The target is a bacterial CARDB domain-containing protein.

Target sequence: MNLNINSSNQVNCIVNVTEQFGDTPSLDNGASVTVTITNRYGVLLAGESWPVALNNVVGVDGLYSKTFSPLVNLVEGERYRVVFNVTTSGGLLDECTHDAIAIKKEC

Starting minibinder sequence: MEVEYSLKDLTKLLKAFIEKLKKANGDYEVKFEDGDVSFYIRKRKDDGSEGTFLFVTFGNSSESESKKLTKKFVKAFKKAVKKQ

Folding the sequences together gives this model.
Amino acid sequence: MNLNINSSNQVNCIVNVTEQFGDTPSLDNGASVTVTITNRYGVLLAGESWPVALNNVVGVDGLYSKTFSPLVNLVEGERYRVVFNVTTSGGLLDECTHDAIAIKKEC
Amino acid sequence: MEVEYSLKDLTKLLKAFIEKLKKANGDYEVKFEDGDVSFYIRKRKDDGSEGTFLFVTFGNSSESESKKLTKKFVKAFKKAVKKQ
């Protein structure tokens, strides 16, 4: 995953709860989804009130999204961790960590 | 440019992950990264439940592209789990 320097960043998450592999996807519109962004040492980025909630996207079941204004103090080529925390409508808890690199977006 | 996933390629990828998850005992996770898009698929039993949890993240995709990827993912997932 890339974090764009001096640009907006959008993070997206699909929440699907399936009791067994082989079931039809059960897309969850009742989840609570948050994200944190830290450097590689676990220090939260400045400029946001972490954790930040993702909004359920209207018209697309189970899709959650957040668009950030340009993140402050990103260092080009530095590694970051984007951590999603999910509580499903049924009360299941999970966490997904995504490695990211700060880049300048080319036009 | 933004990465475009064909339905065929997603179905192949998900079948390969599902085969690995079926062979795993207990909790298991598979992460796949391709540019700004990540797929995180987890098989787990939560405490007191017997469930499989699939969790897919899309990195810096536009809302329009995230909607397209969601539709393709759901369709590919249905195909990937459909077998003998």

All structures and binding effects here are computed, not measured, and may be mistaken.

The first candidate, E33→D with E50→Y and F77→L, gives a predicted loss of affinity. In the starting binder, E33 hydrogen-bonds to target H98, E50 only grazes target E19, and F77 rests on target F21 and P25. The variant cannot be placed with confidence, so its contacts are unknown and no single change can be blamed.

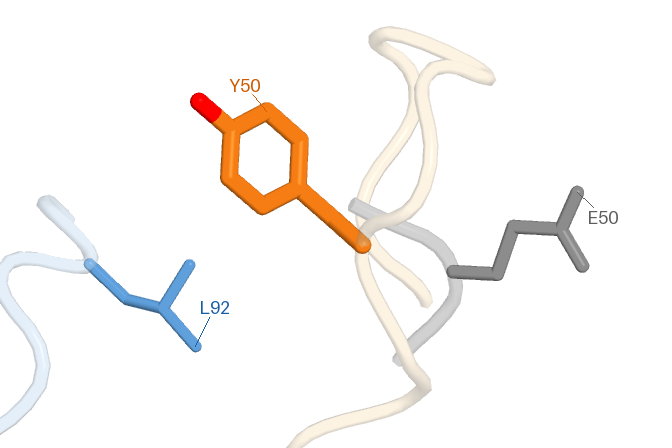
E50→Y near target L92, with the variant overlaid on the earlier pose; old side chains are gray, new ones orange and target residues blue. These views use one predicted model apiece and draw its polar contacts as dashes; the discussion ignores those that don't recur across predictions.

Y40→K probably makes a better binder. On the binder's second strand, tyrosine lay against target C96; lysine instead forms a salt bridge with target D94 and a hydrogen bond to the E95 backbone. A flexible, positive side chain plausibly suits this acidic stretch, though the whole binder also shifts. K40 is carried forward.

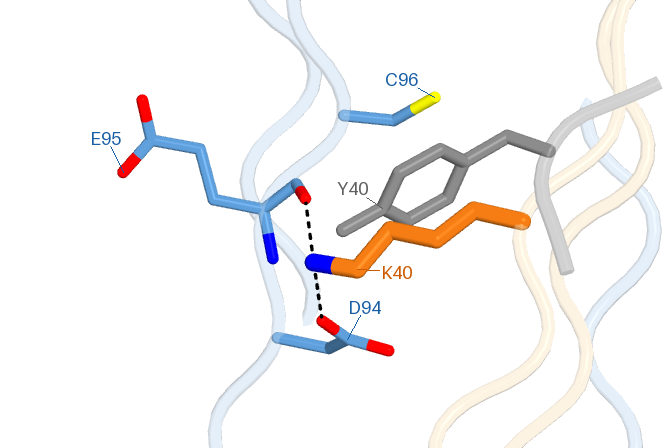
Y40→K beside target D94, E95 and C96.

As for K40→H, predicted binding suffers. Histidine gives up both polar links and lies on target C96, as tyrosine did. Shorter than lysine and mostly uncharged, it is likely a poorer partner for an acid.

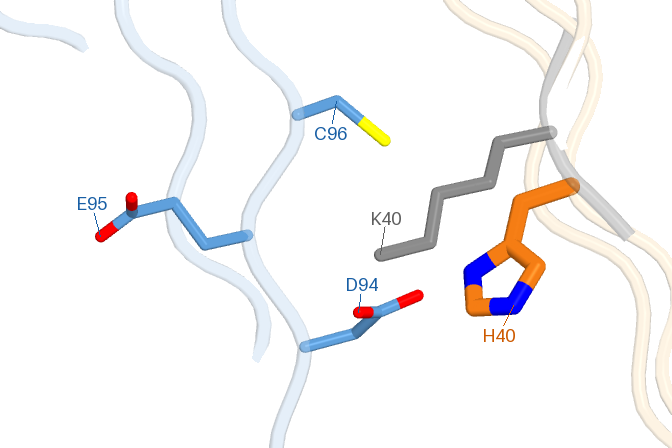
K40→H beside target D94, E95 and C96.

After T70→Y, modelled binding falls below that of the best design so far. On the binder's second helix, tyrosine keeps threonine's contacts with target I14, V60 and L63 and adds a hydrogen bond to the D61 backbone. But the binder moves, and its R42 loses a bond to the target L93 backbone. The larger ring may cost more elsewhere than it earns locally.

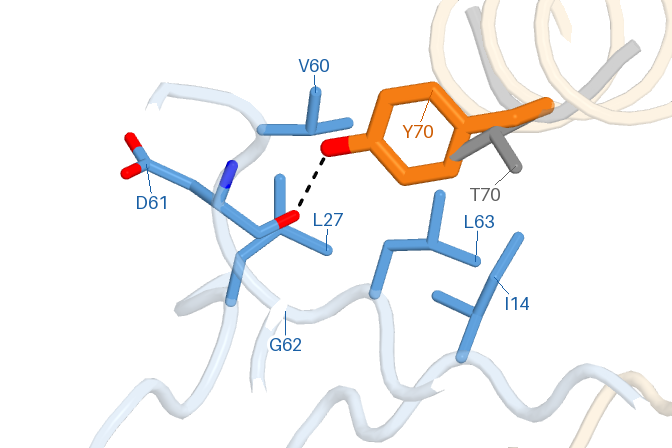
T70→Y among target I14, V60, D61 and L63.

With G51→K, F55→L and V81→L in place, expected binding stays about the same. Binder position 51 trades a backbone bond to target T18 for a salt bridge with E19. Position 55 moves from target I14 to V15, V86 and D94, while 81, previously at the fringe, settles on target T18, F21 and P25. Gains and losses may cancel in the shifted pose, and none of these changes is kept.

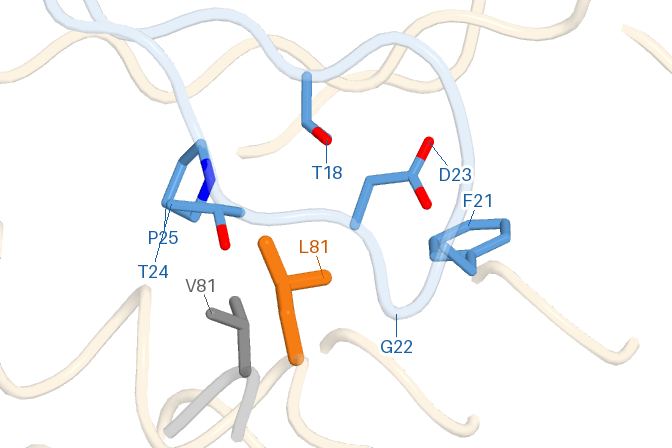
V81→L near target T18, F21, G22 and P25.

L54→T brings a large predicted loss of affinity. Leucine, on the binder's third strand, lies against target V15, V86 and D94, whereas threonine hardly reaches I14 and V86. A short, polar side chain probably leaves this largely hydrophobic patch poorly covered.

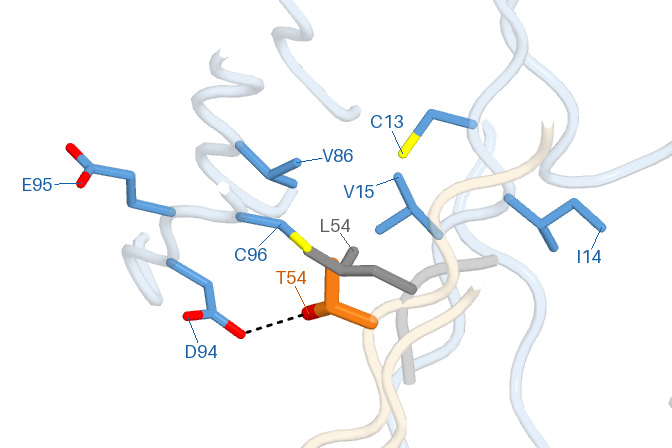
L54→T near target I14, V15, V86 and D94.

Combining E50→S, L54→Y and V81→S probably makes a worse binder. Position 50 loses its backbone bond to target T18 and its contact with L92, and tyrosine 54 sits on target N16, away from leucine's patch. Serine 81 gains a backbone bond to target G22, which apparently does not compensate. The individual effects cannot be separated.

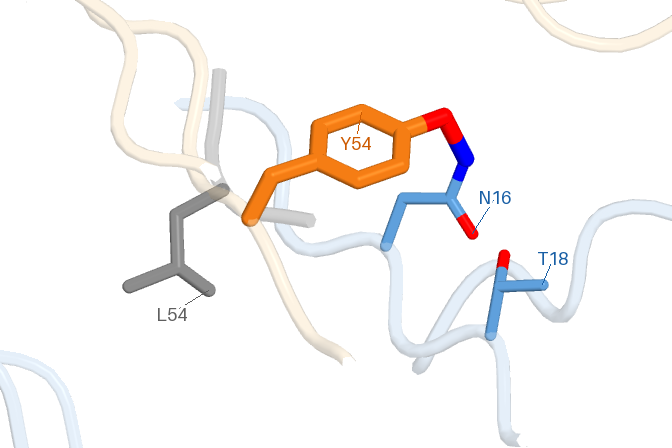
L54→Y by target N16 and T18, with the old binder overlaid on the new pose.

For D46→V, E50→Y and T52→I together, predicted binding improves. Binder D46 had no steady partner, but valine meets target L92. Tyrosine 50 keeps the backbone bond to target T18 and moves from L92 to Q20 and F21. Position 52 exchanges a hydrogen bond with target D94 for a backbone bond to N16 and contact with F21. Covering exposed hydrophobic residues is a plausible benefit, though the credit belongs to the set, and all three are kept.

The binder's third strand also changes register, meaning that its residues line up with different partners. L54 now pairs with target I14, while F53 and F55 face the patch around target V86.

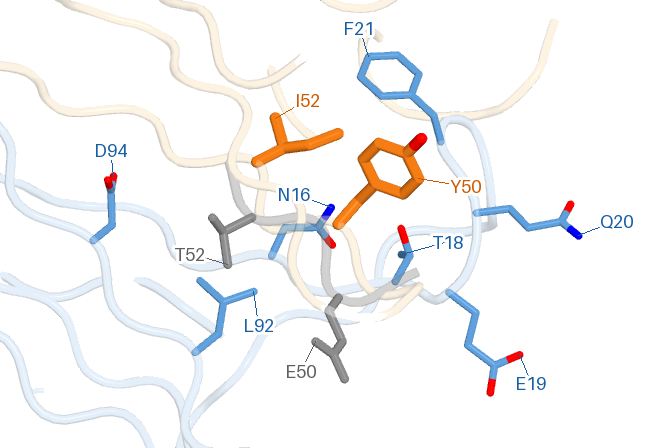
E50→Y and T52→I with target N16, T18, Q20, F21, L92 and D94.

Modelled binding drops sharply after F55→L, V56→I and K83→S. Binder F55 covered target C13, F84, V86 and C96; leucine sits over V15, V86 and D94. Position 56 switches its backbone pairing from target N12 to I14, and 83 loses hold of target G22. The strand has slipped by two residues, perhaps for want of the aromatic ring, although no change is tested alone.

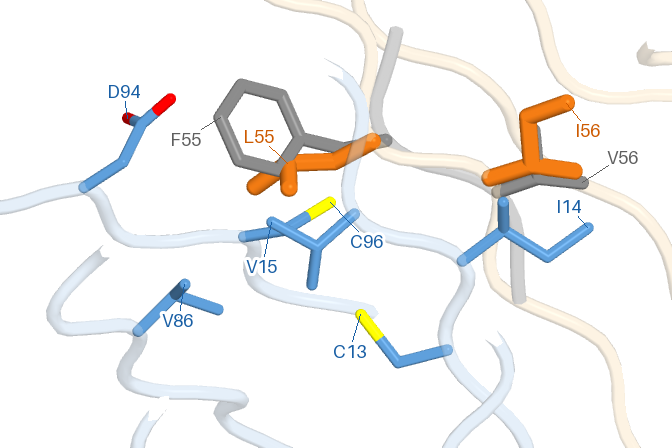
F55→L and V56→I near target C13, I14, V86 and C96, with the old binder overlaid on the new pose.

With G51→D, L54→H and F58→T, binding is expected to be far weaker than for the best design so far. Binder position 51 remains marginal. Position 54 leaves target I14 for C13 and C96, and 58 leaves target Q10 for N2. Both lose their backbone pairing, which suggests that the joint between the two proteins' strands is disrupted.

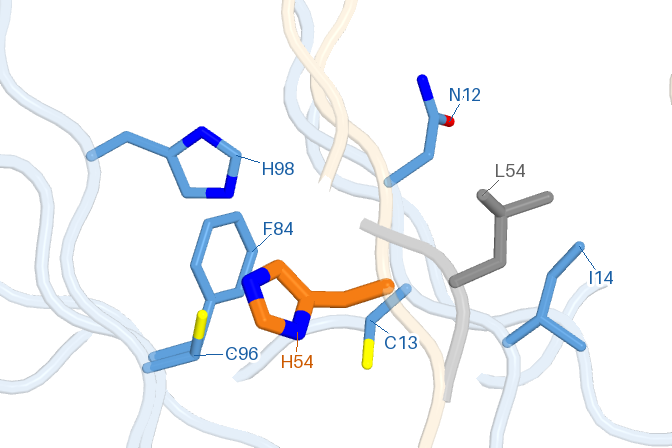
L54→H near target C13, I14 and C96.

F53→W gives a large predicted loss of affinity. Like phenylalanine, tryptophan at this third-strand position touches target V86, T88, L92 and D94, only exchanging V15 for V17. The contacts do not explain so large an effect; the bigger ring may simply fit poorly.

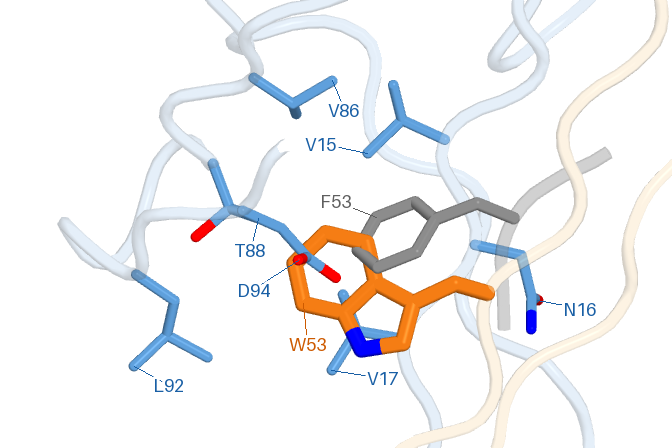
F53→W among target V15, V17, V86, T88, L92 and D94.

E33→R with S49→N and L54→R probably makes a much worse binder. Position 33 loses its hydrogen bond to the target M1 backbone, and 49 stays peripheral. Arginine 54 only brushes target I14, where leucine both packed and paired its backbone. A charged group seems ill suited to that hydrophobic neighbor, but the other changes may contribute.

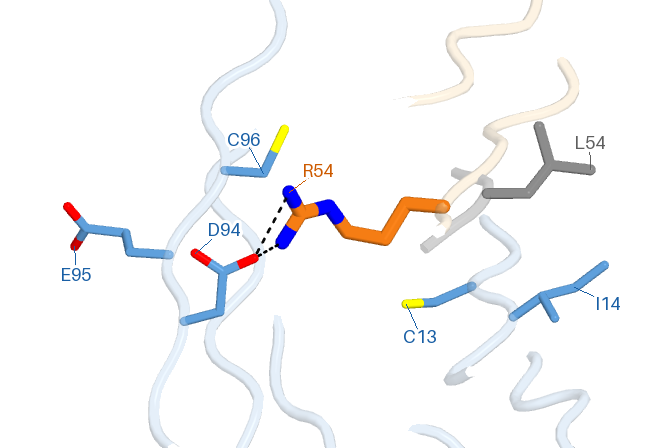
L54→R near target C13 and I14.

In the case of G59→W, predicted binding suffers badly. Glycine, at the end of the binder's third strand, made little contact. Tryptophan lies on target M1 and N9 and hydrogen-bonds to N9 and the N2 backbone. However, the binder shifts, and its Y50 loses the backbone bond to target T18. Making room for the ring may disturb the rest of the strand.

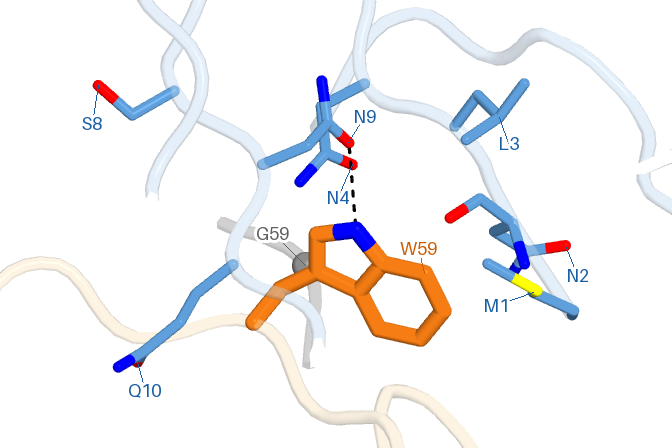
G59→W near target M1, N2 and N9.

After V81→L alone, modelled binding rises. Near the end of the binder's second helix, valine touched target P25; leucine reaches N16 as well, while binder F77 gives up its own N16 contact. The longer side chain probably fills this space better. This change earlier came with two others and on a different pose, so its own effect was hidden. L81 is carried forward.

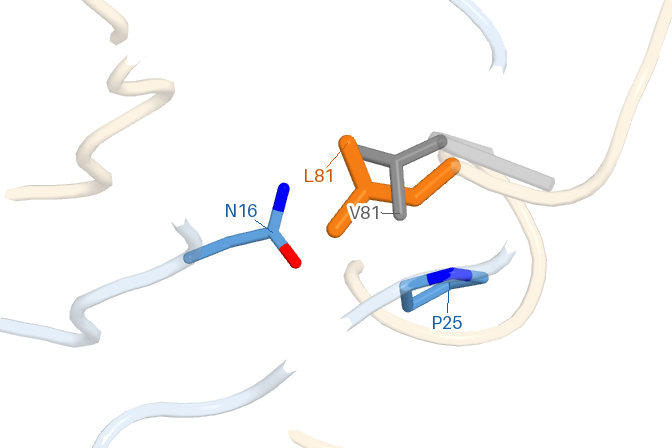
V81→L beside target N16 and P25.

With R44→H in place, expected binding matches that of the best design so far. On the binder's second strand, both side chains lie against target L92 and D94 and hydrogen-bond to the L93 backbone. Arginine's charge therefore seems dispensable here. R44 stays.

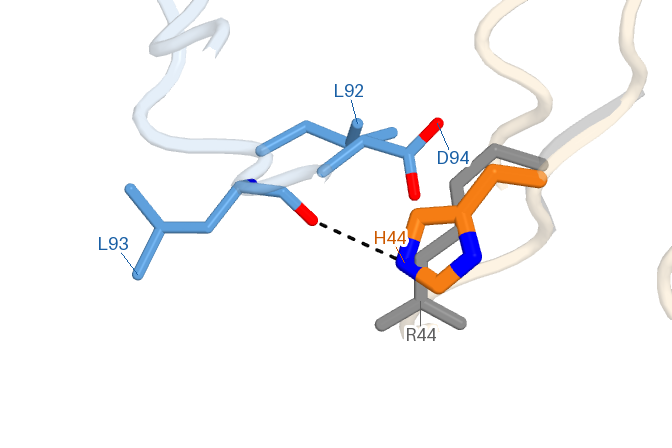
R44→H beside target L92, L93 and D94.

L54→T, now tried in the newer register, gives a large predicted loss of affinity. Leucine paired with target I14 and packed against it; threonine pairs with N16 and adds a further hydrogen bond there. The strand slips, and binder R42 and R44 lose contact with target C96 and L92, respectively. In both settings, a polar replacement appears unable to make up for leucine's hydrophobic packing.

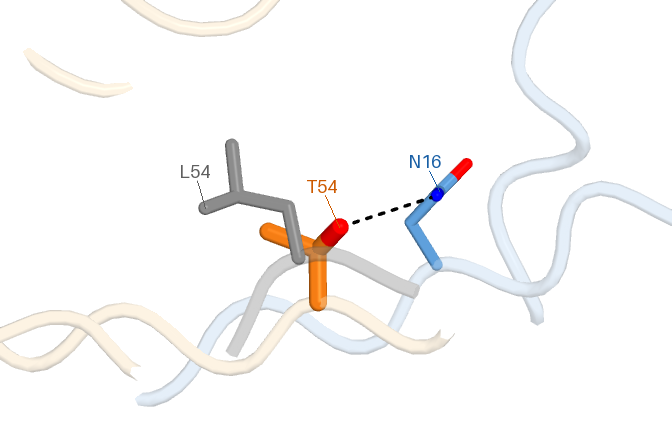
L54→T at target N16, with the old binder overlaid on the new pose.

The best design overall carries Y40→K, D46→V, E50→Y, T52→I and V81→L. It is predicted to bind far better than the starting design, with a confidently modelled interface.

Final sequence: MEVEYSLKDLTKLLKAFIEKLKKANGDYEVKFEDGDVSFKIRKRKVDGSYGIFLFVTFGNSSESESKKLTKKFVKAFKKALKKQ

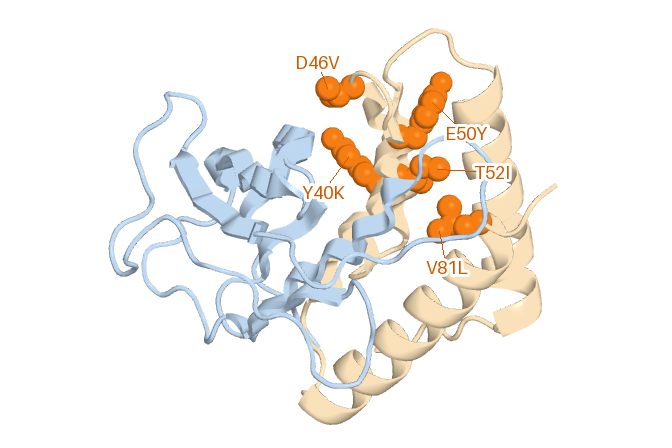
The final complex, with the target pale blue, the binder pale orange and the side chains that differ from the start as orange spheres.

The predictions favor a binder that lays a strand alongside the target's own, with binder residues 50, 52, 54, 56 and 58 pairing through their backbones with target T18, N16, I14, N12 and Q10. They favor leucine at binder position 54, against target I14, and phenylalanines at 53 and 55, covering the patch around target V15, F84, V86 and C96.

Around this core, the preferred design places hydrophobic side chains on the target's exposed ones: binder Y50 and I52 on F21, V46 on L92, and L81 on P25. Long, basic side chains suit the target's stretch from D94 to H98. In the final pose, binder R42 supplies the salt bridge to D94, while K40 lies on C96 and H98 and bonds to the T97 backbone. Binder position 44 tolerates histidine.

The predictions argue against threonine at binder position 54, where every other replacement also belonged to a losing combination, and against extra aromatic bulk at 53, 59 or 70. They favor keeping the paired strands in register over gaining a local contact that displaces them.